The target was a DUF4258 domain-containing protein from Bacteria, and the binder was a nanobody. Residues are numbered sequentially along each chain as shown.

Target sequence: MKPTVDGERIRAAVRQGRLQWHQHALERCLERGISREEIVDVLVKGEIIEVYGQDKPYPSCLMLYVAREVLHVIAALDDDAGICHVITAYRPDLEHFEPGFRKRRK

Starting nanobody, the first baseline: QVQLAESGGGLVQPGGSLRLSCSASGGSERIIELGWYRQAPGKQRELVASIFIFPFGGTNYADSVKGRFTISRDNVEKRVYLEMNNLKPEDTAVYYCNAWTFVGSYWGQGTQVTVSS

Modelled complex:
Amino acid sequence: MKPTVDGERIRAAVRQGRLQWHQHALERCLERGISREEIVDVLVKGEIIEVYGQDKPYPSCLMLYVAREVLHVIAALDDDAGICHVITAYRPDLEHFEPGFRKRRK
Amino acid sequence: QVQLAESGGGLVQPGGSLRLSCSASGGSERIIELGWYRQAPGKQRELVASIFIFPFGGTNYADSVKGRFTISRDNVEKRVYLEMNNLKPEDTAVYYCNAWTFVGSYWGQGTQVTVSS
């Protein structure tokens, strides 16, 4: 049984320069005022708070990091190639998440 | 693979309202974000509004439509809507639904919105 996504493998991919940016994701992050450096900080220093093991073509996860502000990043892991794909990033809000931004409101 | 169909366009007077609908079908990939773009004659296609389908329903709007347009989705995430209020002549364009998946971007055929006296 193959692991779906884990933080060590994401961090390894980033450290090895195997981070894939997609133009649509970058455009949305620019519109939201979220830099590539901030996204990398989430991938390296952040915590996985949800795992989406059935996502195609690769399993994905939601990561959280708190620095000056709280950021969420969705990343997918092509584990066979050791490539981490940045899917999107955003600032979570209290309309959709509980305080601490780790649990969704119902 | 993902197919999008728009509906709800038409002719409306300034200050009026329209509701656009987009249905998504086909494809095995998770749709991450659905959006509405528009293209007026002789102009570039521009983003109007988008909504996360996954992981939650966060929204984004062009400055020109904030407070007038609302993007939403149904509970089963098979449709997305654009409620357009207080319409202005400059909103006249062909409106396109767009789906973003991890693999690629898919477009509908477009629906005409015309705002004229």

Every structure described here is a computer model, and every verdict on binding is a prediction read from the modelled interface, not a measurement.

Round 1 tested p.Phe54His in CDR2. The p.Phe54His variant is thought to leave this binder about as able to bind the target as before. In the baseline, binder Phe54 packed against target Tyr52 and Ile74. His54 kept the contact with Tyr52 but lost the one with Ile74. Histidine is smaller and more polar than phenylalanine but still aromatic, which may be why it remained a workable partner for the tyrosine. The baseline kept Phe54.

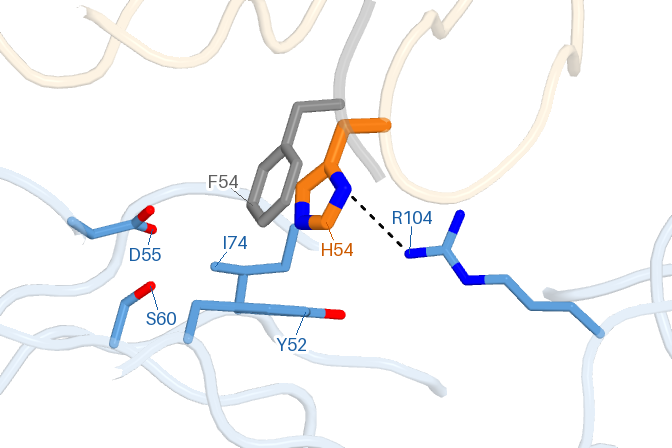
Close-up of p.Phe54His, with the old side chain in gray, the new one in orange and target residues including Tyr52, Asp55 and Ile74 in blue. Here and below, any dashes link polar atoms that lie close in one sampled model; some don't hold up in repeat predictions, and the text doesn't count them.

Round 2 tested p.Arg30Lys/p.Phe56Leu, one replacement in CDR1 and one in CDR2. For this variant, we'd expect binding to be weaker than the baseline's. Binder Arg30 had packed on target Asp55 and formed a salt bridge with it, while Phe56 had lain against target Tyr90, His96 and Phe97. The model of the variant was too uncertain to show what became of these contacts, so the predicted loss could not be explained or assigned to either replacement. The baseline was unchanged.

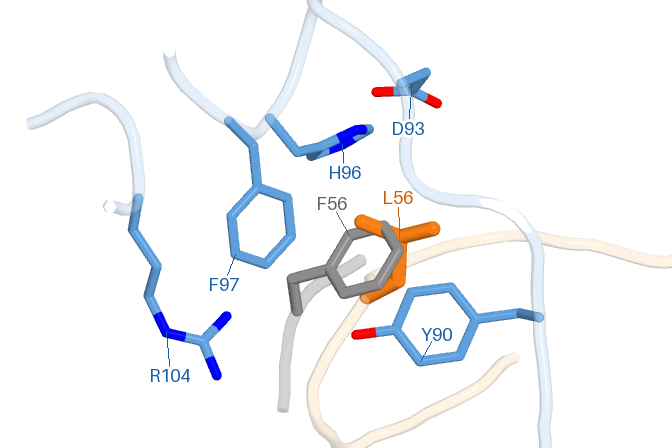
Close-up of p.Phe56Leu, with target residues including Tyr90, His96 and Phe97.

Round 3 tested p.Phe52Leu/p.Phe54His, both in CDR2. Modeling suggested that, upon these replacements, the binder gained affinity for the target. Binder Phe52 had packed on target Arg32, Thr88 and Tyr90; Leu52 kept only Tyr90. His54 this time held both Tyr52 and Ile74. The contact list got shorter, so it does not account for the gain. Since p.Phe54His alone had been predicted neutral, the benefit probably came from Leu52 or from the pairing. Both replacements were carried into the new baseline.

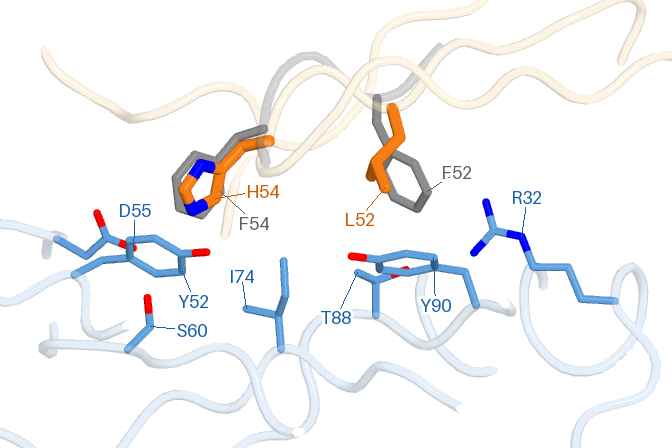
Close-up of p.Phe52Leu/p.Phe54His, with target residues including Arg32, Tyr52, Ile74, Thr88 and Tyr90.

Round 4 tested p.Ile32Leu/p.His54Trp/p.Trp100Leu, spread over the three CDRs. The triple variant is thought to leave this binder far less able to bind the target. In the baseline, binder Ile32 packed on target Ile87, His54 on Tyr52 and Ile74, and Trp100 on His24. No dependable arrangement emerged for any of the three new side chains. The predicted drop was large, but nothing showed which replacement caused it. The baseline stayed in place.

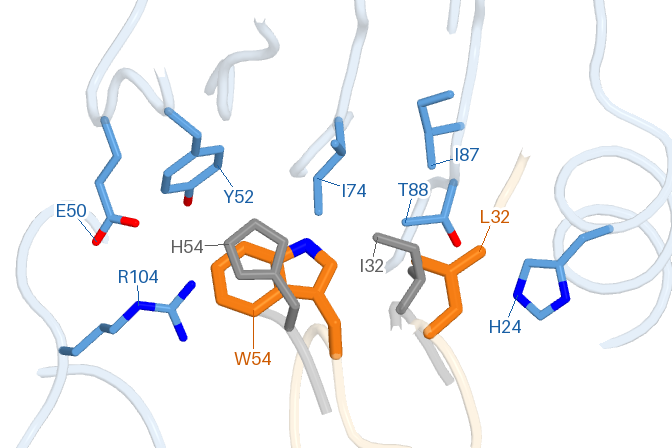
Close-up of p.Ile32Leu and p.His54Trp, with target residues including Tyr52, Ile74, Ile87 and Thr88.

Round 5 tested p.Arg30Lys/p.Phe56Tyr. For this variant, we'd expect binding to be weaker than the baseline's. Lys30 preserved both the packing and the salt bridge with target Asp55. Tyr56 kept His96 but gave up Tyr90 and Phe97, while binder His54 picked up a hydrogen bond to Asp55. The lost packing at position 56 is the likelier reason, though the two replacements were not tested apart. The baseline kept Arg30 and Phe56.

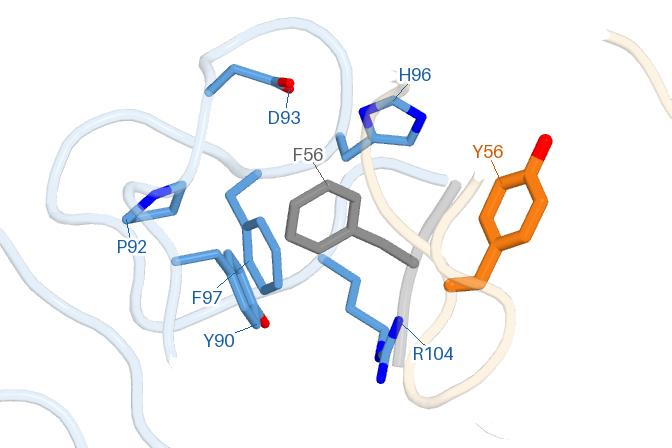
Close-up of p.Phe56Tyr, with target residues including Tyr90, His96 and Phe97.

Round 6 tested p.Val103Leu in CDR3. Modeling suggested that, upon p.Val103Leu, the binder roughly retained its affinity for the target. Val103 had packed on target Pro57, and Leu103 did the same; nearby, binder Trp100 gained packing on target Gln23. Valine and leucine are both aliphatic, so either could plausibly serve as a greasy partner for the proline. The baseline kept Val103.

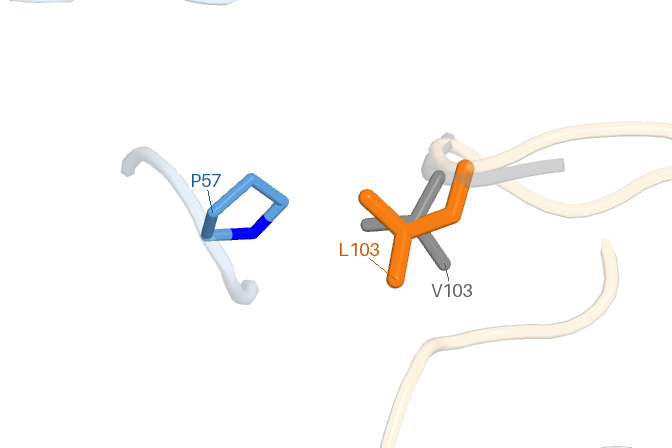
Close-up of p.Val103Leu, with target residue Pro57.

Round 7 tested p.Arg30Lys/p.Leu52Ala/p.His54Phe. This variant is thought to leave the binder less able to bind the target. Lys30 again kept its packing and salt bridge with target Asp55, and Phe54 held Tyr52 and Ile74 as His54 had. Ala52, however, had no lasting contact where Leu52 had packed on Tyr90. Elsewhere, binder Glu33 lost its packing on Arg28 and its salt bridge with Arg32, and binder Tyr37 lost its hydrogen bond to Arg28. New contacts from Ser28 to Lys56 and from the backbone of Phe102 to His22 did not offset this in the prediction. Alanine may simply be too small at position 52, but the trio leaves that unproven. The baseline was unchanged.

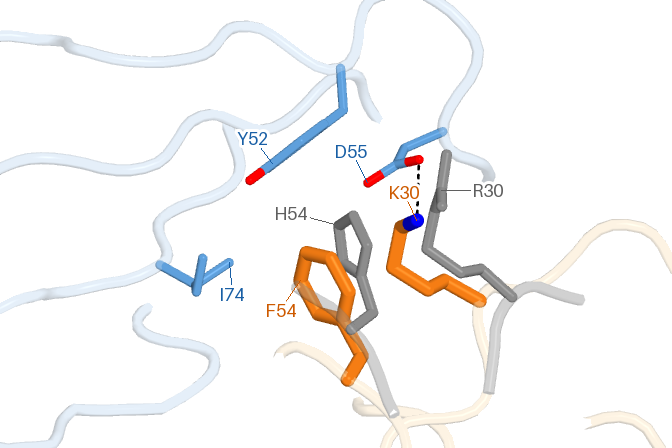
Close-up of p.Arg30Lys and p.His54Phe, with target residues Tyr52, Asp55 and Ile74.

Round 8 tested p.Pro55Ser/p.Phe56Asn, neighbors in CDR2. For this variant, we'd expect binding to be weaker than the baseline's. Binder Pro55 had packed on target Leu62, Ile74 and Tyr90, with its backbone hydrogen-bonded to Arg104. Ser55 kept the backbone bond and the packing on Tyr90, and added a hydrogen bond to that tyrosine, but lost Leu62 and Ile74. Asn56 only grazed His96 and Arg104. Binder His54 gained hydrogen bonds to Asp55 and Ser60. Swapping two nonpolar side chains for polar ones probably cost more packing than the new hydrogen bonds repaid. The baseline kept Pro55 and Phe56.

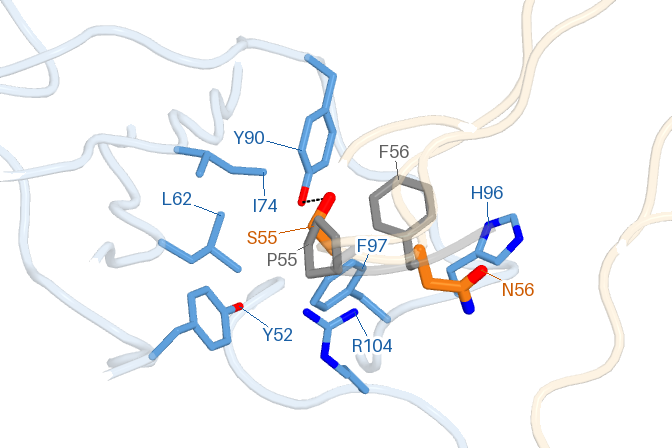
Close-up of p.Pro55Ser/p.Phe56Asn, with target residues including Leu62, Ile74, Tyr90, His96 and Arg104.

Round 9 tested p.Glu33Asp/p.Phe102Ser, in CDR1 and CDR3. Modeling suggested that, upon these replacements, the binder lost a great deal of affinity for the target. Binder Glu33 had formed salt bridges with target Arg28 and Arg32 and a hydrogen bond to His24. Phe102 had packed on a broad set of residues: His22, Pro57, Tyr58, Ala76, His85 and Ile87. The variant's model was not reliable enough to show which of these survived, so the predicted loss belongs to the pair. The baseline stayed as it was.

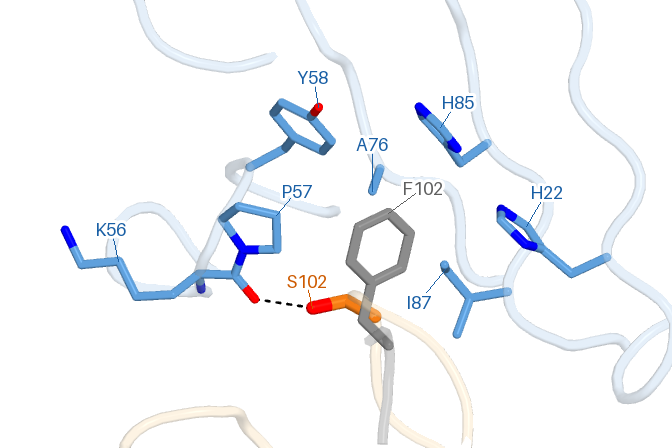
Close-up of p.Phe102Ser, with target residues including His22, Pro57, Tyr58, His85 and Ile87.

Round 10 tested p.Gly57Pro in CDR2. The p.Gly57Pro variant is thought to leave this binder less able to bind the target. Gly57 had made only slight contact with target His96, and the model gave no trustworthy position for Pro57. Proline is far more rigid than glycine, which may have suited this loop poorly while Phe56 was beside it. The baseline kept Gly57.

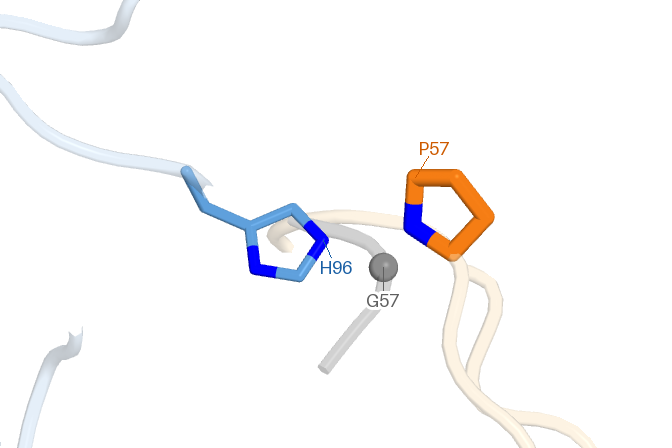
Close-up of p.Gly57Pro, with target residue His96.

Round 11 tested p.Trp100Leu/p.Val103Met in CDR3. For this variant, we'd expect binding to be weaker than the baseline's. Leu100 packed on target His24, Ala25 and Arg28, where Trp100 had touched His24 alone, and Met103 stayed on Pro57. Binder Asn98 gained a hydrogen bond to Arg28, while Glu33 lost its hydrogen bond to His24. With more contacts gained than lost, the contacts do not clearly explain the prediction. The baseline kept Trp100 and Val103.

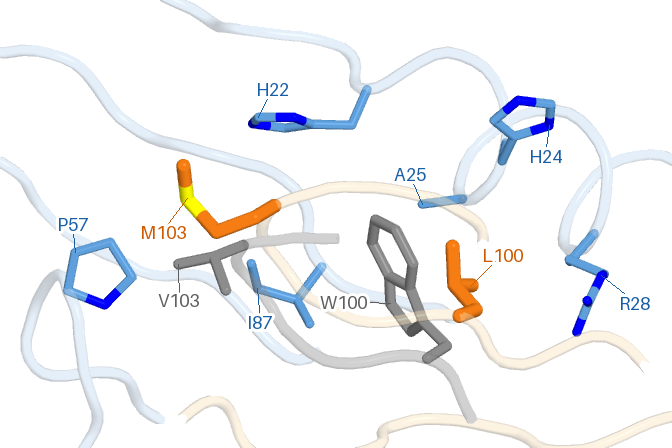
Close-up of p.Trp100Leu/p.Val103Met, with target residues including His24, Ala25, Arg28 and Pro57.

Round 12 tested p.Phe56Val/p.Gly57Pro/p.Ser105Glu. Modeling suggested that, upon these replacements, the binder gained affinity for the target. Val56 kept all of Phe56's partners, target Tyr90, His96 and Phe97. Pro57 now packed on His96, and Glu105 formed a hydrogen bond to His24, where Ser105 had made no steady contact. Binder Trp100 also gained a hydrogen bond to the backbone of Ile87, while Phe102 let go of His22 and His85. Pro57 had been predicted harmful by itself, so its effect seems to depend on its company; perhaps the smaller valine left it room. All three replacements entered the new baseline.

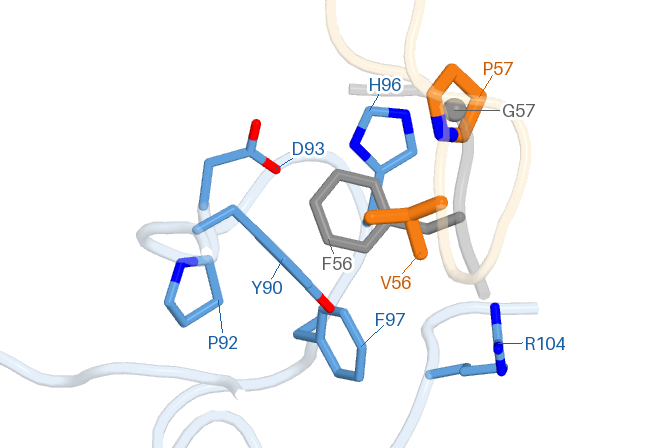
Close-up of p.Phe56Val/p.Gly57Pro, with target residues including Tyr90, His96 and Phe97.

Round 13 tested p.Glu33Ile/p.Phe102Val. This variant is thought to leave the binder far less able to bind the target. Glu33 had a salt bridge with target Arg32, packing on Arg28 and a hydrogen bond to His24; Phe102 packed on Asp55, Ser60, Ile74 and Ile87. No settled pose was available for either new side chain. Isoleucine has no charge to offer an arginine, which may have contributed, but the two replacements cannot be separated. The baseline was unchanged.

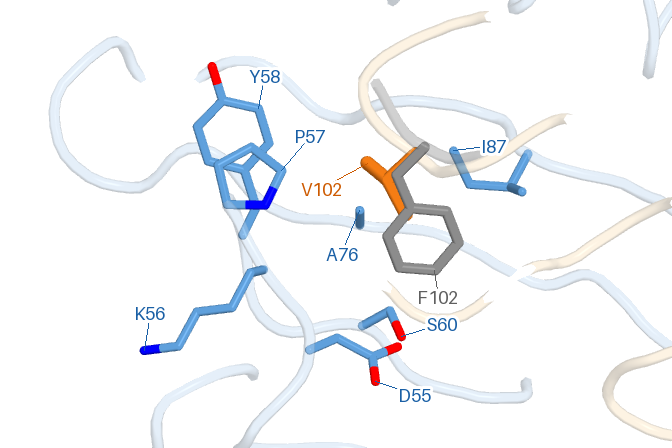
Close-up of p.Phe102Val, with target residues including Asp55, Ser60 and Ile87.

Round 14 tested p.Gly58Leu/p.Trp100Tyr. For this variant, we'd expect binding to be stronger than the baseline's. Leu58 packed on target Tyr90, where Gly58 had no steady contact. Tyr100 kept Trp100's packing on His24 and its hydrogen bond to the backbone of Ile87, packed on Ile87 as well, and replaced packing on His22 with a hydrogen bond. There were costs: binder Glu105 came near the like-charged Glu27, Arg30 lost its packing on Asp55, and Ile32 lost Thr88. The added nonpolar surface at 58 and the tyrosine's polar hydroxyl may both have helped. Both replacements were carried forward.

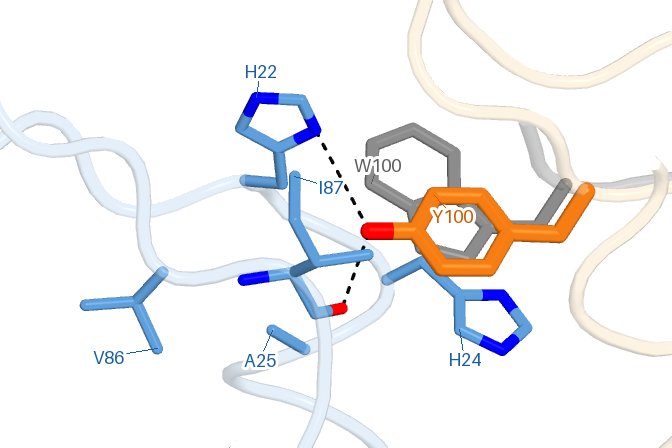
Close-up of p.Trp100Tyr, with target residues including His22, His24 and Ile87.

Round 15 tested p.Pro55Tyr. Modeling suggested that, upon p.Pro55Tyr, the binder lost a great deal of affinity for the target. Tyr55 kept the packing on target Ile74 and the backbone hydrogen bond to Arg104, and gained packing on Tyr52 and a hydrogen bond to Asp55, but lost Leu62 and Tyr90. Binder His54 was shifted from packing on Tyr52 to a hydrogen bond with Asp55, and Phe102 exchanged Asp55 and Ser60 for His22 and Pro57. The much bulkier tyrosine probably disturbed its neighbors. The baseline kept Pro55.

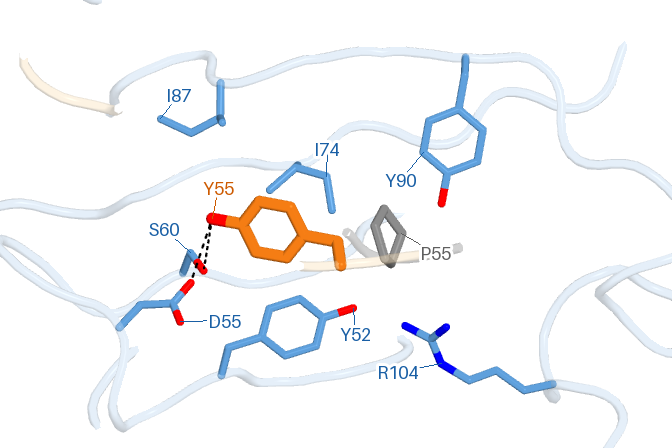
Close-up of p.Pro55Tyr, with target residues including Tyr52, Asp55, Ile74, Tyr90 and Arg104.

Round 16 tested p.Phe102Ala. The p.Phe102Ala variant is thought to leave this binder better able to bind the target. Phe102 had packed on target Asp55, Ser60 and Ile87; Ala102 made only light contact with His22, Lys56, Pro57 and Ile87. The contacts became weaker, so they do not explain the gain. One possibility is that a large nonpolar ring was poorly placed beside the polar Asp55 and Ser60. Ala102 joined the baseline.

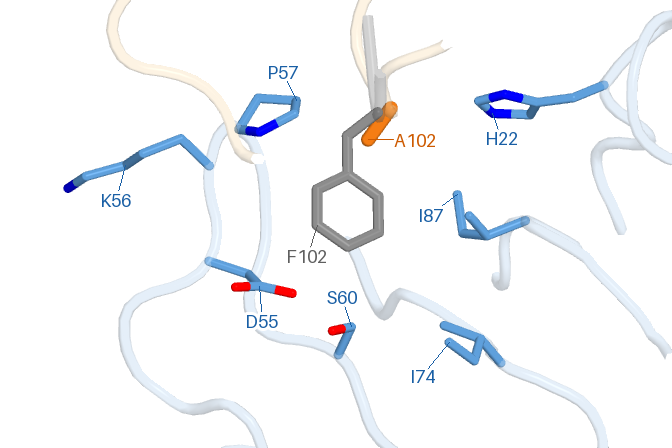
Close-up of p.Phe102Ala, with target residues including His22, Asp55, Pro57, Ser60 and Ile87.

Round 17 tested p.Ser28Asn/p.Glu29Phe in CDR1. For this variant, we'd expect binding to be about on par with the baseline's. Asn28, like Ser28, had no steady contact. Phe29 packed on target Lys56 and Pro57, where Glu29 had only brushed Lys56. The added packing may have been offset by losing a negative charge near the lysine. The baseline kept Ser28 and Glu29.

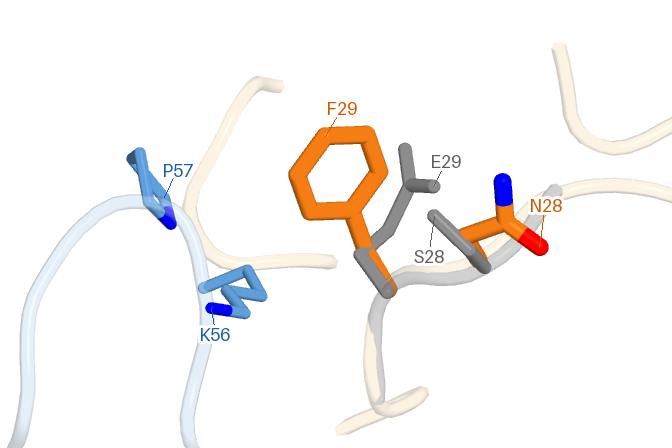
Close-up of p.Ser28Asn/p.Glu29Phe, with target residues Lys56 and Pro57.

Round 18 tested p.Leu52Ile/p.Leu58Ile. Modeling suggested that, upon these replacements, the binder roughly retained its affinity for the target. Ile52 kept target Tyr90 and added Arg32, whereas Ile58 kept Tyr90 and lost Arg32; binder Glu33 also lost its packing on His24. Leucine and isoleucine are equally large and nonpolar, which fits the even result. The baseline kept both leucines.

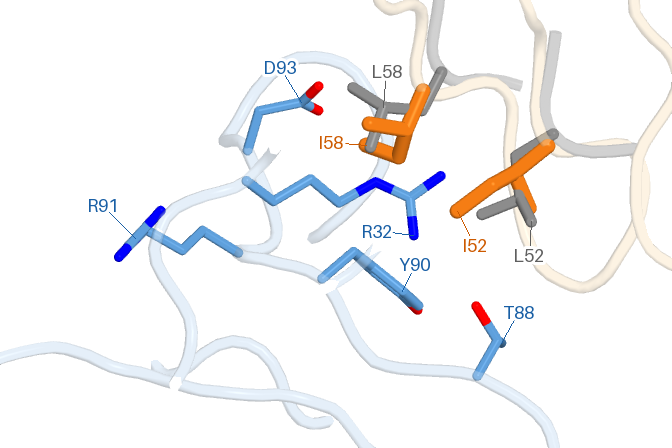
Close-up of p.Leu52Ile/p.Leu58Ile, with target residues including Arg32, Thr88 and Tyr90.

The best design overall was therefore the baseline set in round 16. It carries p.Phe52Leu, p.Phe54His, p.Phe56Val, p.Gly57Pro, p.Gly58Leu, p.Trp100Tyr, p.Phe102Ala and p.Ser105Glu, and is predicted to bind far more strongly than the starting nanobody.

Final nanobody: QVQLAESGGGLVQPGGSLRLSCSASGGSERIIELGWYRQAPGKQRELVASILIHPVPLTNYADSVKGRFTISRDNVEKRVYLEMNNLKPEDTAVYYCNAYTAVGEYWGQGTQVTVSS

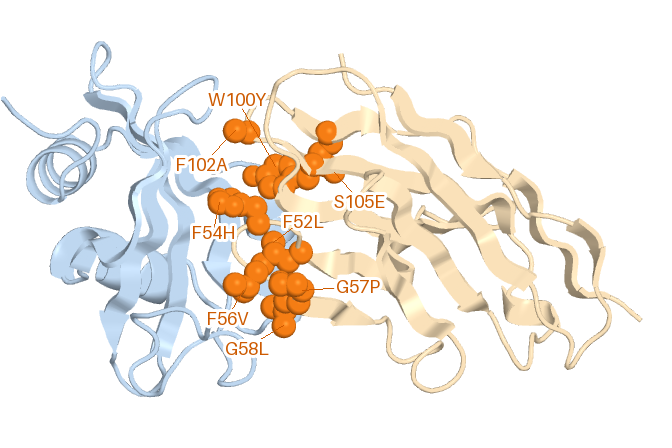
The whole final complex, with the target in pale blue, the binder in pale orange and the side chains that differ from the start as orange spheres.

For this target, the predictions favor a CDR2 that lays compact, nonpolar side chains over target Tyr90 and its surroundings. Leucine or isoleucine suited positions 52 and 58, while alanine at 52 appeared only in a weaker combination. Valine at 56 kept the contacts with Tyr90, His96 and Phe97; leucine, tyrosine and asparagine there all came in weaker variants, though never alone. Proline at 55 is worth keeping: tyrosine was predicted to be far worse by itself, and serine was worse alongside Asn56. Proline at 57 looked useful only together with Val56 and Glu105. Position 54 accepted phenylalanine or histidine against Tyr52 and Ile74.

The target's Arg28 and Arg32 call for an acidic partner, and Glu33 fills that role. Both variants that altered it were predicted to be far worse, even with aspartate. Position 102 changed each time too, but since Ala102 later helped by itself, Glu33 is the stronger suspect, without proof. Arg30 pairs with target Asp55; lysine could keep that salt bridge, yet it appeared only in weaker combinations.

In CDR3, the predictions favor tyrosine at 100, able to pack and to hydrogen-bond around His22, His24 and Ile87; leucine there appeared only in weaker combinations. Glutamate at 105 can reach His24, although it sits near the target's Glu27. A small aliphatic residue at 103 suits Pro57, and alanine at 102 was preferred over phenylalanine. What to avoid, on these predictions, is bulk at 55, loss of the acid at 33, and judging a replacement by its number of contacts alone: two of the predicted gains came with fewer or lighter ones.